# Fitting a helical minibinder to a receiver domain

How does a small protein cover a surface where aromatic rings lie beside charged side chains and exposed backbone? It has to shield the greasy parts from water while offering partners to the polar groups it buries. That is the problem posed by this site on a response regulator receiver domain protein from an unclassified Bacteriovorax. All structures and binding outcomes here are computed predictions, and none comes from an experiment.

Target sequence: MIFSRPFRIVIIDDDESILNLLWKYLSQISGDEITFSAFTEPEEAMAFVEQHQVHIVITDLHLEDRNGADIITRCLKMEKGIQVIALSGDDRLLTAIDCFNRGAKYFLNKPVDKEAFQETIKSCVDFLDLWHKLLKNKLSSQSSRSKNEEEDKEKKEELALN

Starting binder, 80 residues: QSVKEEMIDSIIKRAEKAINKFENSPADKDNEVAKFLIGPLKKLAKLLKGSKASDFSLQQLADFRTMARFAAVTLKELAQ

Computed backbone of the complex, before any changes:
């Protein structure tokens, strides 16, 4: 299932110092069974994403001659439930709007603030965990008519809609 | 805000596609997890149809889109 552990996070940035910094931030996030993979080359990253269940992709927008916005579009076209976070040194509103239009869940400015980054990743992981918990008992009792998980699901979605 | 309108339309389209597929599939109608997911999708589509783009931030719409996508992918996986 697309919300099952281990959760796999991919980082894409052609600047190795950025990859090392983000790796350090990710390593500090508490949570079981989370794995990271970092790539300086976008096509290597995309081959990895095609071959594995990747849950979260963090991509720089300024990769090679093509901007990382194509990475957003490609990840979403896979229809694998990938949550995409865009990183940009360009803080203009139009850049953020384009990322959201392409399907990004979050947009973060460089230089990357540690707390904002870790909170964004935790939000993505918490979403996956909540879906796992809500559906876990329902999947194991599929032949029975249990209503308890249905009430929890509706409560979560009401809160998210408000 | 044309981007917000496009996001709303996309979310509604995805939710309605999943709902229609569920209602036209006898095997899916007997699946308790599929039944559990369809209600929230219907509520989301109804909310967005009754709202203006200005009622939501881009982040709120991205969150709704994530929810709709996860439900649709989950339903597709269960149908296999």
């Amino acid at each position: 299932m697309i919300f099952s552990r281990p959760f796999r996070i991919v980082i894409i940035d052609d600047d190795e110092s950025i990859l090392n910094l983000l790796w350090k931030y990710l390593s500090q996030i508490s949570g079981d069974e989370i794995t990271f993979s970092a790539f300086t080359e976008p096509e290597e990253a995309m081959a990895f994403v095609e071959q594995h269940q990747v849950h979260i992709v963090i991509t720089d927008l300024h990769l090679e001659d093509r901007n990382g916005a194509d990475i957003i579009t490609r990840c979403l076209k896979m229809e694998k439930g990938i949550q995409v976070i865009a990183l940009s040194g360009d803080d203009r509103l139009l850049t953020a709007i384009d990322c959201f239009n392409r399907g990004a869940k979050y947009f973060l400015n460089k230089p990357v603030d540690k707390e904002a980054f870790q909170e964004t990743i935790k939000s993505c992981v918490d979403f996956l965990d909540l879906w796992h918990k809500l559906l876990k008992n329902k999947l194991s009792s599929q032949s029975s008519r249990s209503k308890n998980e249905e009430e929890d699901k509706e409560k979560k979605e009401e809160l998210a809609l408000n | 805000q044309s981007v917000k309108e496009e996001m709303i339309d996309s979310i509604i389209k995805r939710a309605e596609k999943a709902i229609n597929k569920f209602e036209n599939s006898p095997a899916d109608k007997d699946n308790e997890v599929a039944k559990f997911l369809i209600g929230p999708l219907k509520k989301l589509a109804k909310l967005l149809k009754g709202s203006k783009a200005s009622d939501f931030s881009l982040q709120q719409l991205a969150d709704f889109r994530t929810m709709a996508r996860f439900a649709a992918v989950t339903l597709k996986e269960l149908a296999q």

Each variant carries one or more substitutions in the binder and is compared with the incumbent, the best design so far.

## Around the rim

What happens with p.Arg69Gln, in the binder's third helix? The modelled interface improves, and the variant becomes the incumbent. Arginine lies against target Leu76 and hydrogen-bonds to its backbone, whereas glutamine rests on target Gly81. Elsewhere, binder Glu6 gains a hydrogen bond to target Asn101, and binder Met7 meets target Phe100 and Asn101. The shorter, neutral side chain may let the first helix settle closer.

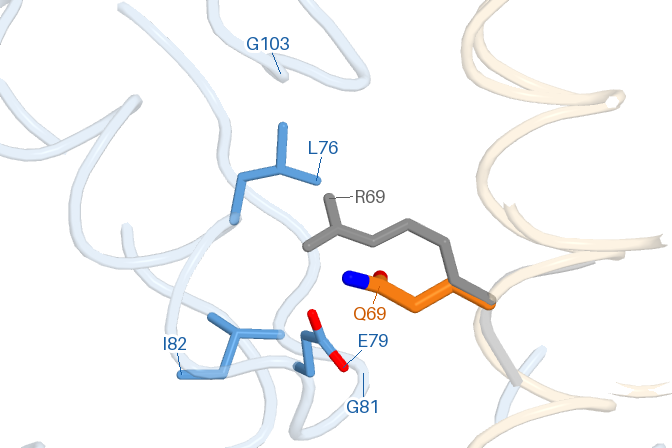
The p.Arg69Gln site, with the old side chain gray, the new one orange, and target residues including Leu76 and Gly81 blue. Only one of the repeated predictions is pictured each time, with dashes for its possible hydrogen bonds; the text follows the consensus of the predictions, so the two can differ.

How does p.Phe36Leu fare in the second helix? It is predicted to weaken binding, so Phe36 stays. The ring reaches target Leu134 and Lys138, while leucine keeps only Lys138. Both side chains are hydrophobic, which suggests that size and shape matter here.

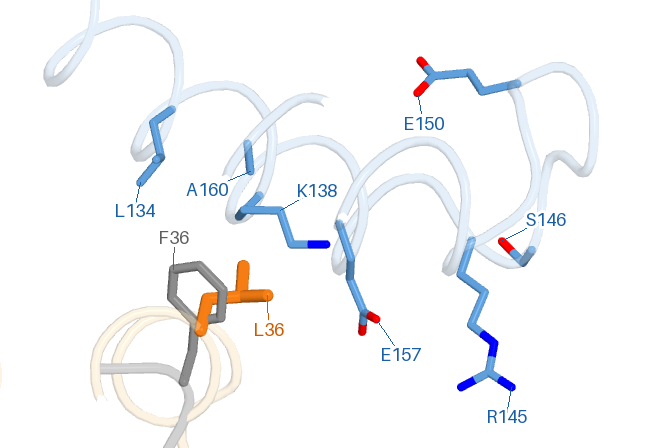
The p.Phe36Leu site, with target residues including Leu134 and Lys138.

What about p.Arg14Tyr, in the first helix? The prediction hardly moves, and the incumbent stands. Arginine only grazes target Leu76 and Glu79. Tyrosine makes fuller contact with Glu79, but binder Gln69 leaves target Gly81, so gain and loss may cancel.

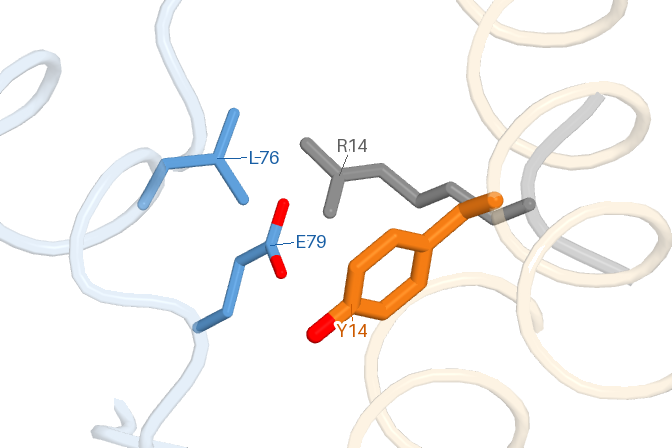
The p.Arg14Tyr substitution beside target Leu76 and Glu79.

## The aromatic patch

What does p.Thr66Met do in the third helix? It leaves the modelled interface about as good as before and is not kept. Both side chains touch target Gln83 and Phe127, but methionine exchanges target Lys105 for Gly81 and Ile82. Binder Arg65 and Gln69 also pick up target Leu76 and Glu79, respectively. Touching more residues need not mean fitting better.

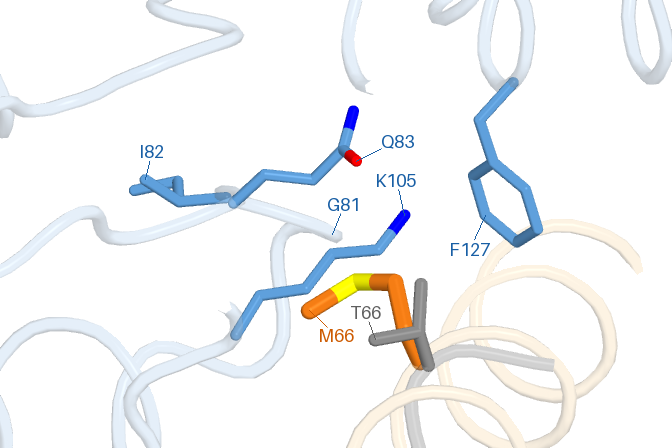
The p.Thr66Met substitution among target Gly81, Ile82, Gln83, Lys105 and Phe127.

And if p.Val33Gln in the second helix comes with p.Met67Asn in the third? The pair is predicted to strengthen binding, and both are carried forward. Gln33 keeps valine's contact with target Lys138 and adds Leu139. Asn67 stays against target Phe127 and also meets Trp131, forming a hydrogen bond with it. Tryptophan's ring NH can donate to an amide oxygen, so a polar residue can suit an aromatic patch. Neither substitution is tested alone, however, so the credit cannot be assigned.

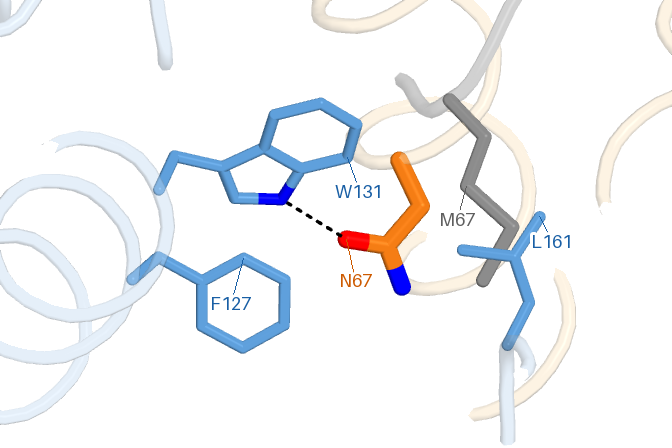
The p.Met67Asn substitution with target Phe127, Trp131 and Leu161.

What follows from p.Asn67Asp with p.Phe70Tyr, a helical turn apart? The modelled interface deteriorates, and neither is retained. Aspartate preserves the hydrogen bond to target Trp131. Tyrosine keeps most of phenylalanine's neighbours, while its contact with target Gln83 becomes a hydrogen bond. Binder Asp63 even gains a salt bridge to target Lys105, though binder Glu77 leaves target Ile2. Stripping water from a new charge, a new hydroxyl or both may cost more than these bonds repay.

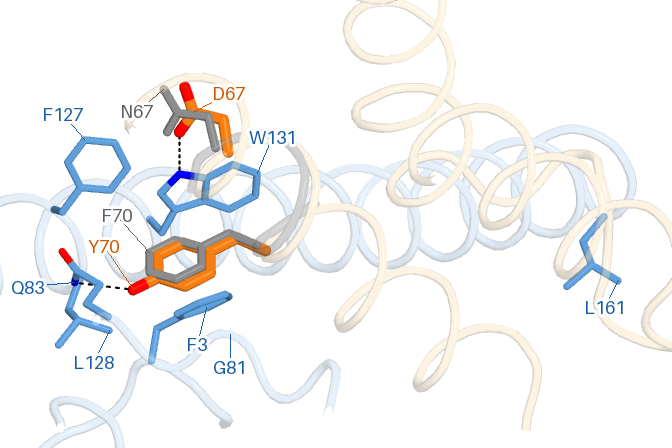
The p.Asn67Asp and p.Phe70Tyr substitutions, with target residues including Gln83, Phe127 and Trp131.

## The flanks of the patch

How does the binder respond to p.Val3Ser in the first helix with p.Arg65Gln in the third? Predicted binding weakens sharply, and the incumbent remains. Valine covers target Ile97 and Asn101, but serine reaches only Ile97. Arginine lies against target Gly103 and hydrogen-bonds to the backbone of Phe100 and Ala104, while glutamine keeps just the Phe100 bond. Among other shifts, binder Arg14 loses a salt bridge to target Glu79. The cause could be reduced nonpolar cover, the loss of arginine's reach, or both.

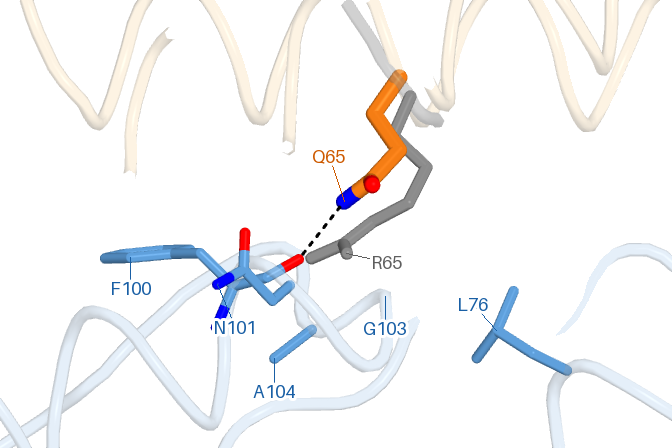
The p.Arg65Gln site, with target residues including Phe100, Gly103 and Ala104.

What comes of p.Lys13Glu and p.Thr74Ile, also in the first and third helices? Predicted binding is essentially unchanged, so both are left behind. Position 13 has no lasting contact with the target in either form. Ile74 adds target Phe3 and Trp131 to threonine's contact with Leu135, while binder Glu77 loses target Ile2. The extra hydrophobic contact brings no net benefit in this pairing.

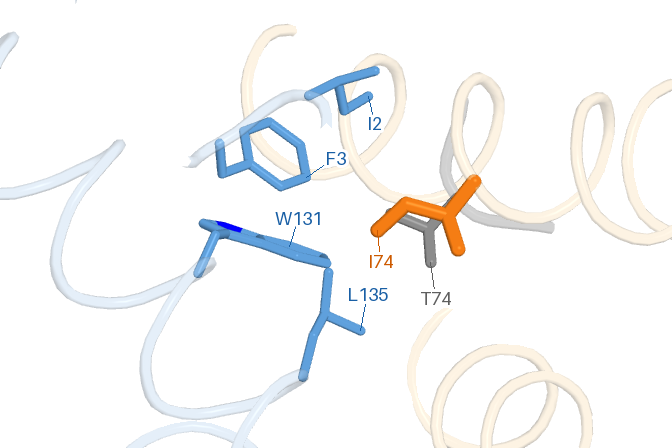
The p.Thr74Ile substitution with target Ile2, Phe3, Trp131 and Leu135.

## The binding face of the third helix

Where do p.Gln59Lys and p.Phe70Leu lead together? The modelled interface deteriorates severely, and the variant is dropped. In the incumbent, Gln59 hydrogen-bonds to the backbone of target Lys105 and leans on Tyr106. Binder Phe70 nests among target Phe3, Gly81, Gln83, Phe127, Leu128 and Trp131. The variant cannot be placed reliably on the target, so its contacts are unknown, and either substitution could be responsible.

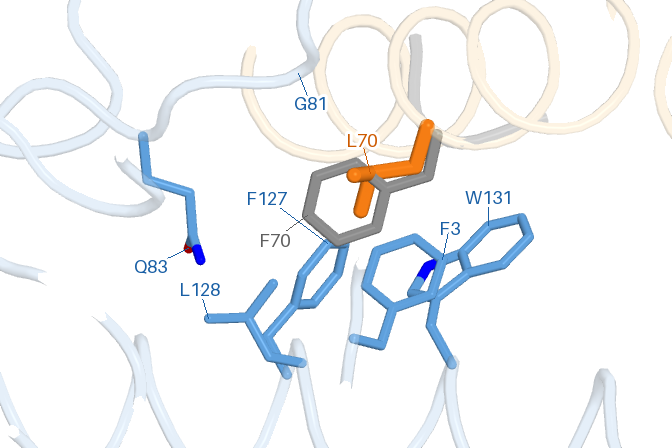
The p.Phe70Leu site, with target residues including Phe3, Phe127 and Trp131.

What does p.Thr66Met do now that binder Asn67 is next door? It is predicted to weaken binding, and threonine stays. Methionine again trades target Lys105 for Gly81 and Ile82. Binder Phe64 and Gln69 gain contacts, while binder Glu77 loses target Ile2. These shifts do not clearly explain why the outcome differs from before.

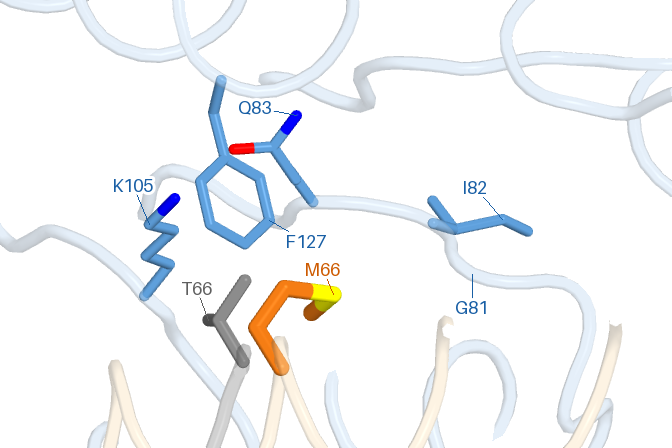
The p.Thr66Met site, with target residues including Ile82, Lys105 and Phe127.

What is the effect of p.Ala62Gly? The modelled interface deteriorates greatly, so alanine is retained. Its methyl group sits against target Phe100, whereas glycine merely brushes target Lys105. Binder Met7, Arg14 and Leu58 also lose contacts with target Asn101, Glu79 and Ile97, respectively. Glycine probably leaves a gap and loosens the helix, which could account for such distant effects.

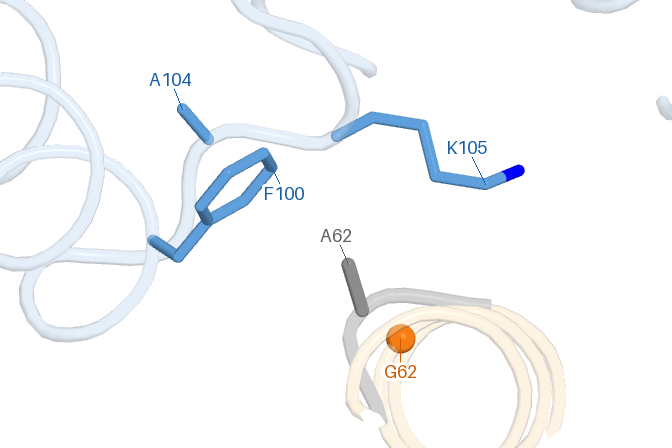
The p.Ala62Gly substitution with target Phe100, Ala104 and Lys105.

And p.Phe70Glu? Predicted binding is far weaker, and the incumbent holds. The ring's contacts with target Phe3, Phe127, Leu128 and Trp131 mark a hydrophobic pocket, and with glutamate no dependable arrangement of the complex emerges. This variant isolates position 70: the pocket presumably misses the ring, resists a buried charge, or both.

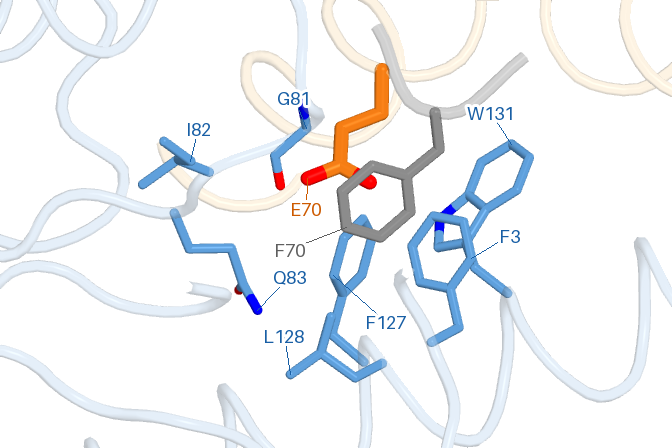
The p.Phe70Glu site, with target residues including Phe3, Phe127, Leu128 and Trp131.

## From the periphery to the centre

How does p.Ala72Gln play out in the third helix? It is predicted to strengthen binding and joins the incumbent. Alanine has no persistent target contact, and glutamine only skims target Glu79. Binder Lys17, however, gains a salt bridge to that glutamate, so the benefit may be indirect.

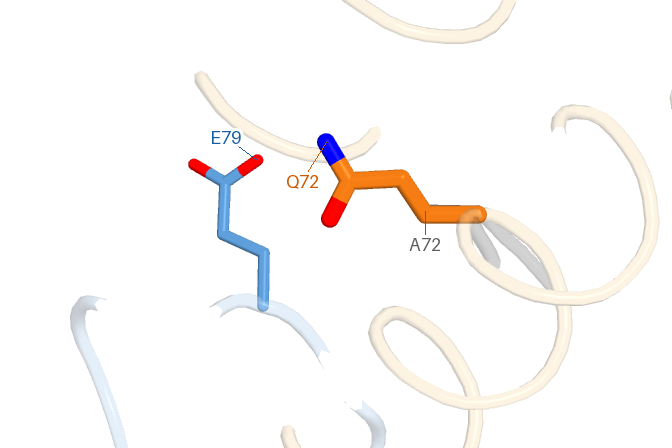
The p.Ala72Gln substitution near target Glu79.

What if the first helix takes both p.Glu6Gln and p.Arg14Ile? The modelled interface improves, and this variant takes over as incumbent. Gln6 keeps the hydrogen bond to target Asn101 and now also nestles against it. Ile14 gives up arginine's faint contacts with target Leu76 and Glu79, and binder Gln33 loses target Leu139. A neutral amide may fit more comfortably against asparagine, but the two substitutions' effects cannot be separated.

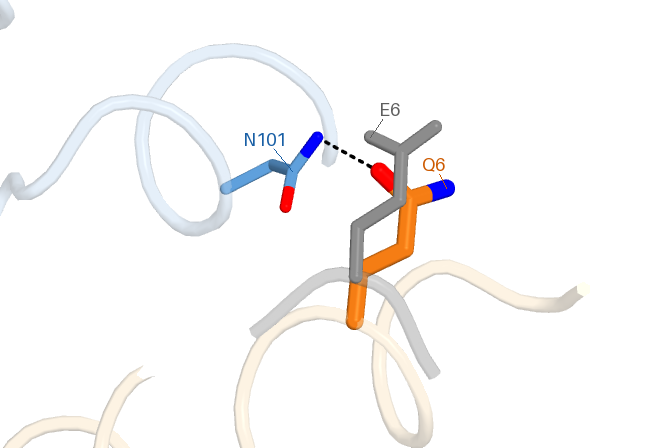
The p.Glu6Gln substitution beside target Asn101.

What happens with p.Pro26Lys, in a binder loop? Predicted binding stays about level, and proline remains. Neither residue holds a contact with the target, which probably explains the indifference, although binder Gln33 picks up target Lys138.

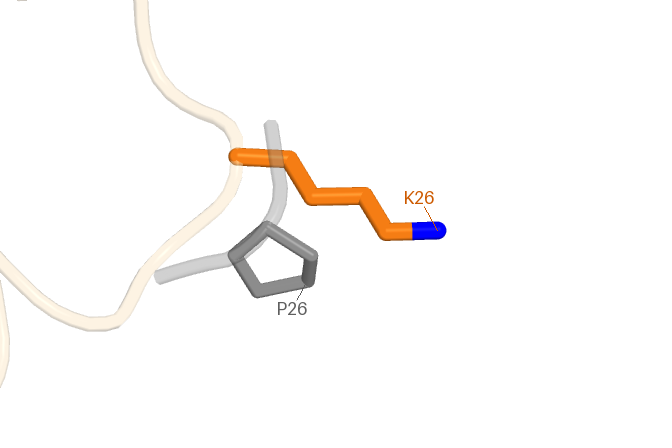
The p.Pro26Lys site, with no target residue near enough to draw.

How does p.Thr66Met fare on this incumbent? It makes no appreciable difference to predicted binding and is not adopted. Methionine keeps target Gln83, Lys105 and Phe127 and adds Ile82. Binder Arg65 and Gln69 gain contacts with target Leu76, but binder Ala62, Asp63 and Ala71 lose theirs with target Lys105, Phe127 and Trp131, respectively. The longer side chain seems to redistribute contacts without improving the fit.

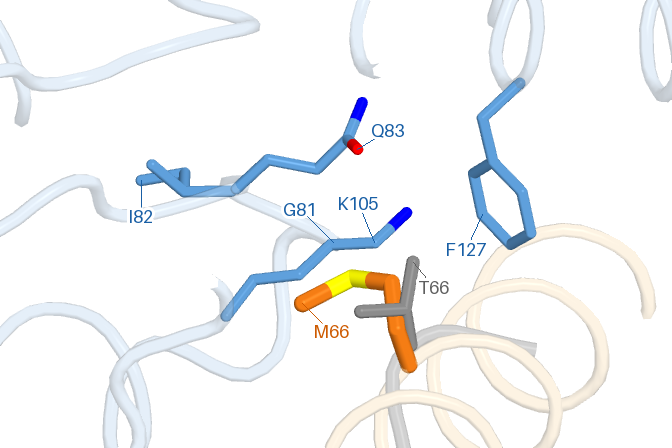
The p.Thr66Met site, with target residues including Ile82, Gln83, Lys105 and Phe127.

## The whole interface

The best design carries p.Glu6Gln, p.Arg14Ile, p.Val33Gln, p.Met67Asn, p.Arg69Gln and p.Ala72Gln. Its interface is modelled with confidence and is predicted to be far better than the starting one.

Final binder: QSVKEQMIDSIIKIAEKAINKFENSPADKDNEQAKFLIGPLKKLAKLLKGSKASDFSLQQLADFRTNAQFAQVTLKELAQ

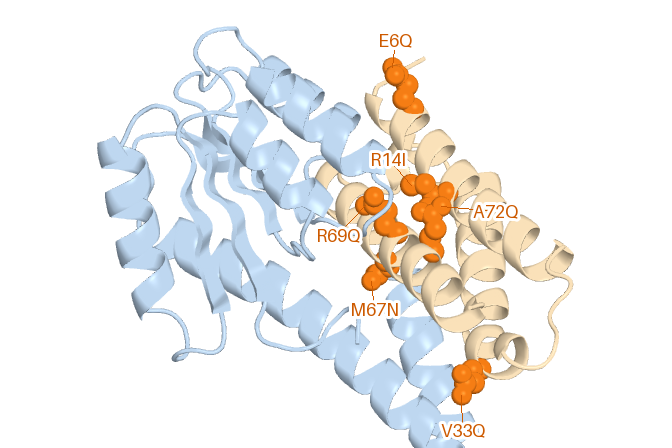
The final complex, with the target pale blue, the binder pale orange, and side chains that differ from the start as orange spheres.

So what does this target want? The predictions favor an interface carried by the binder's third helix. Phe70 supplies a nonpolar ring for the hydrophobic pocket, and Ala62 sets a methyl group against target Phe100. Around them, binder Gln59 and Arg65 hydrogen-bond to target backbone and binder Asn67 to target Trp131, although these positions are tested only in paired substitutions. At position 66, compact threonine does at least as well as methionine.

On the other helices, the predictions favor a large ring at position 36 and, less certainly, nonpolar Val3 and neutral Gln6 against target Asn101. Near the target loop bearing Glu79 and Gly81, they favor glutamine at binder positions 69 and 72, with binder Lys17 and Lys76 pairing with the glutamate.

They argue against glutamate at position 70, glycine at 62 and leucine at 36. Every variant that replaces binder Phe70 is predicted to bind more weakly, even the one that adds polar bonds.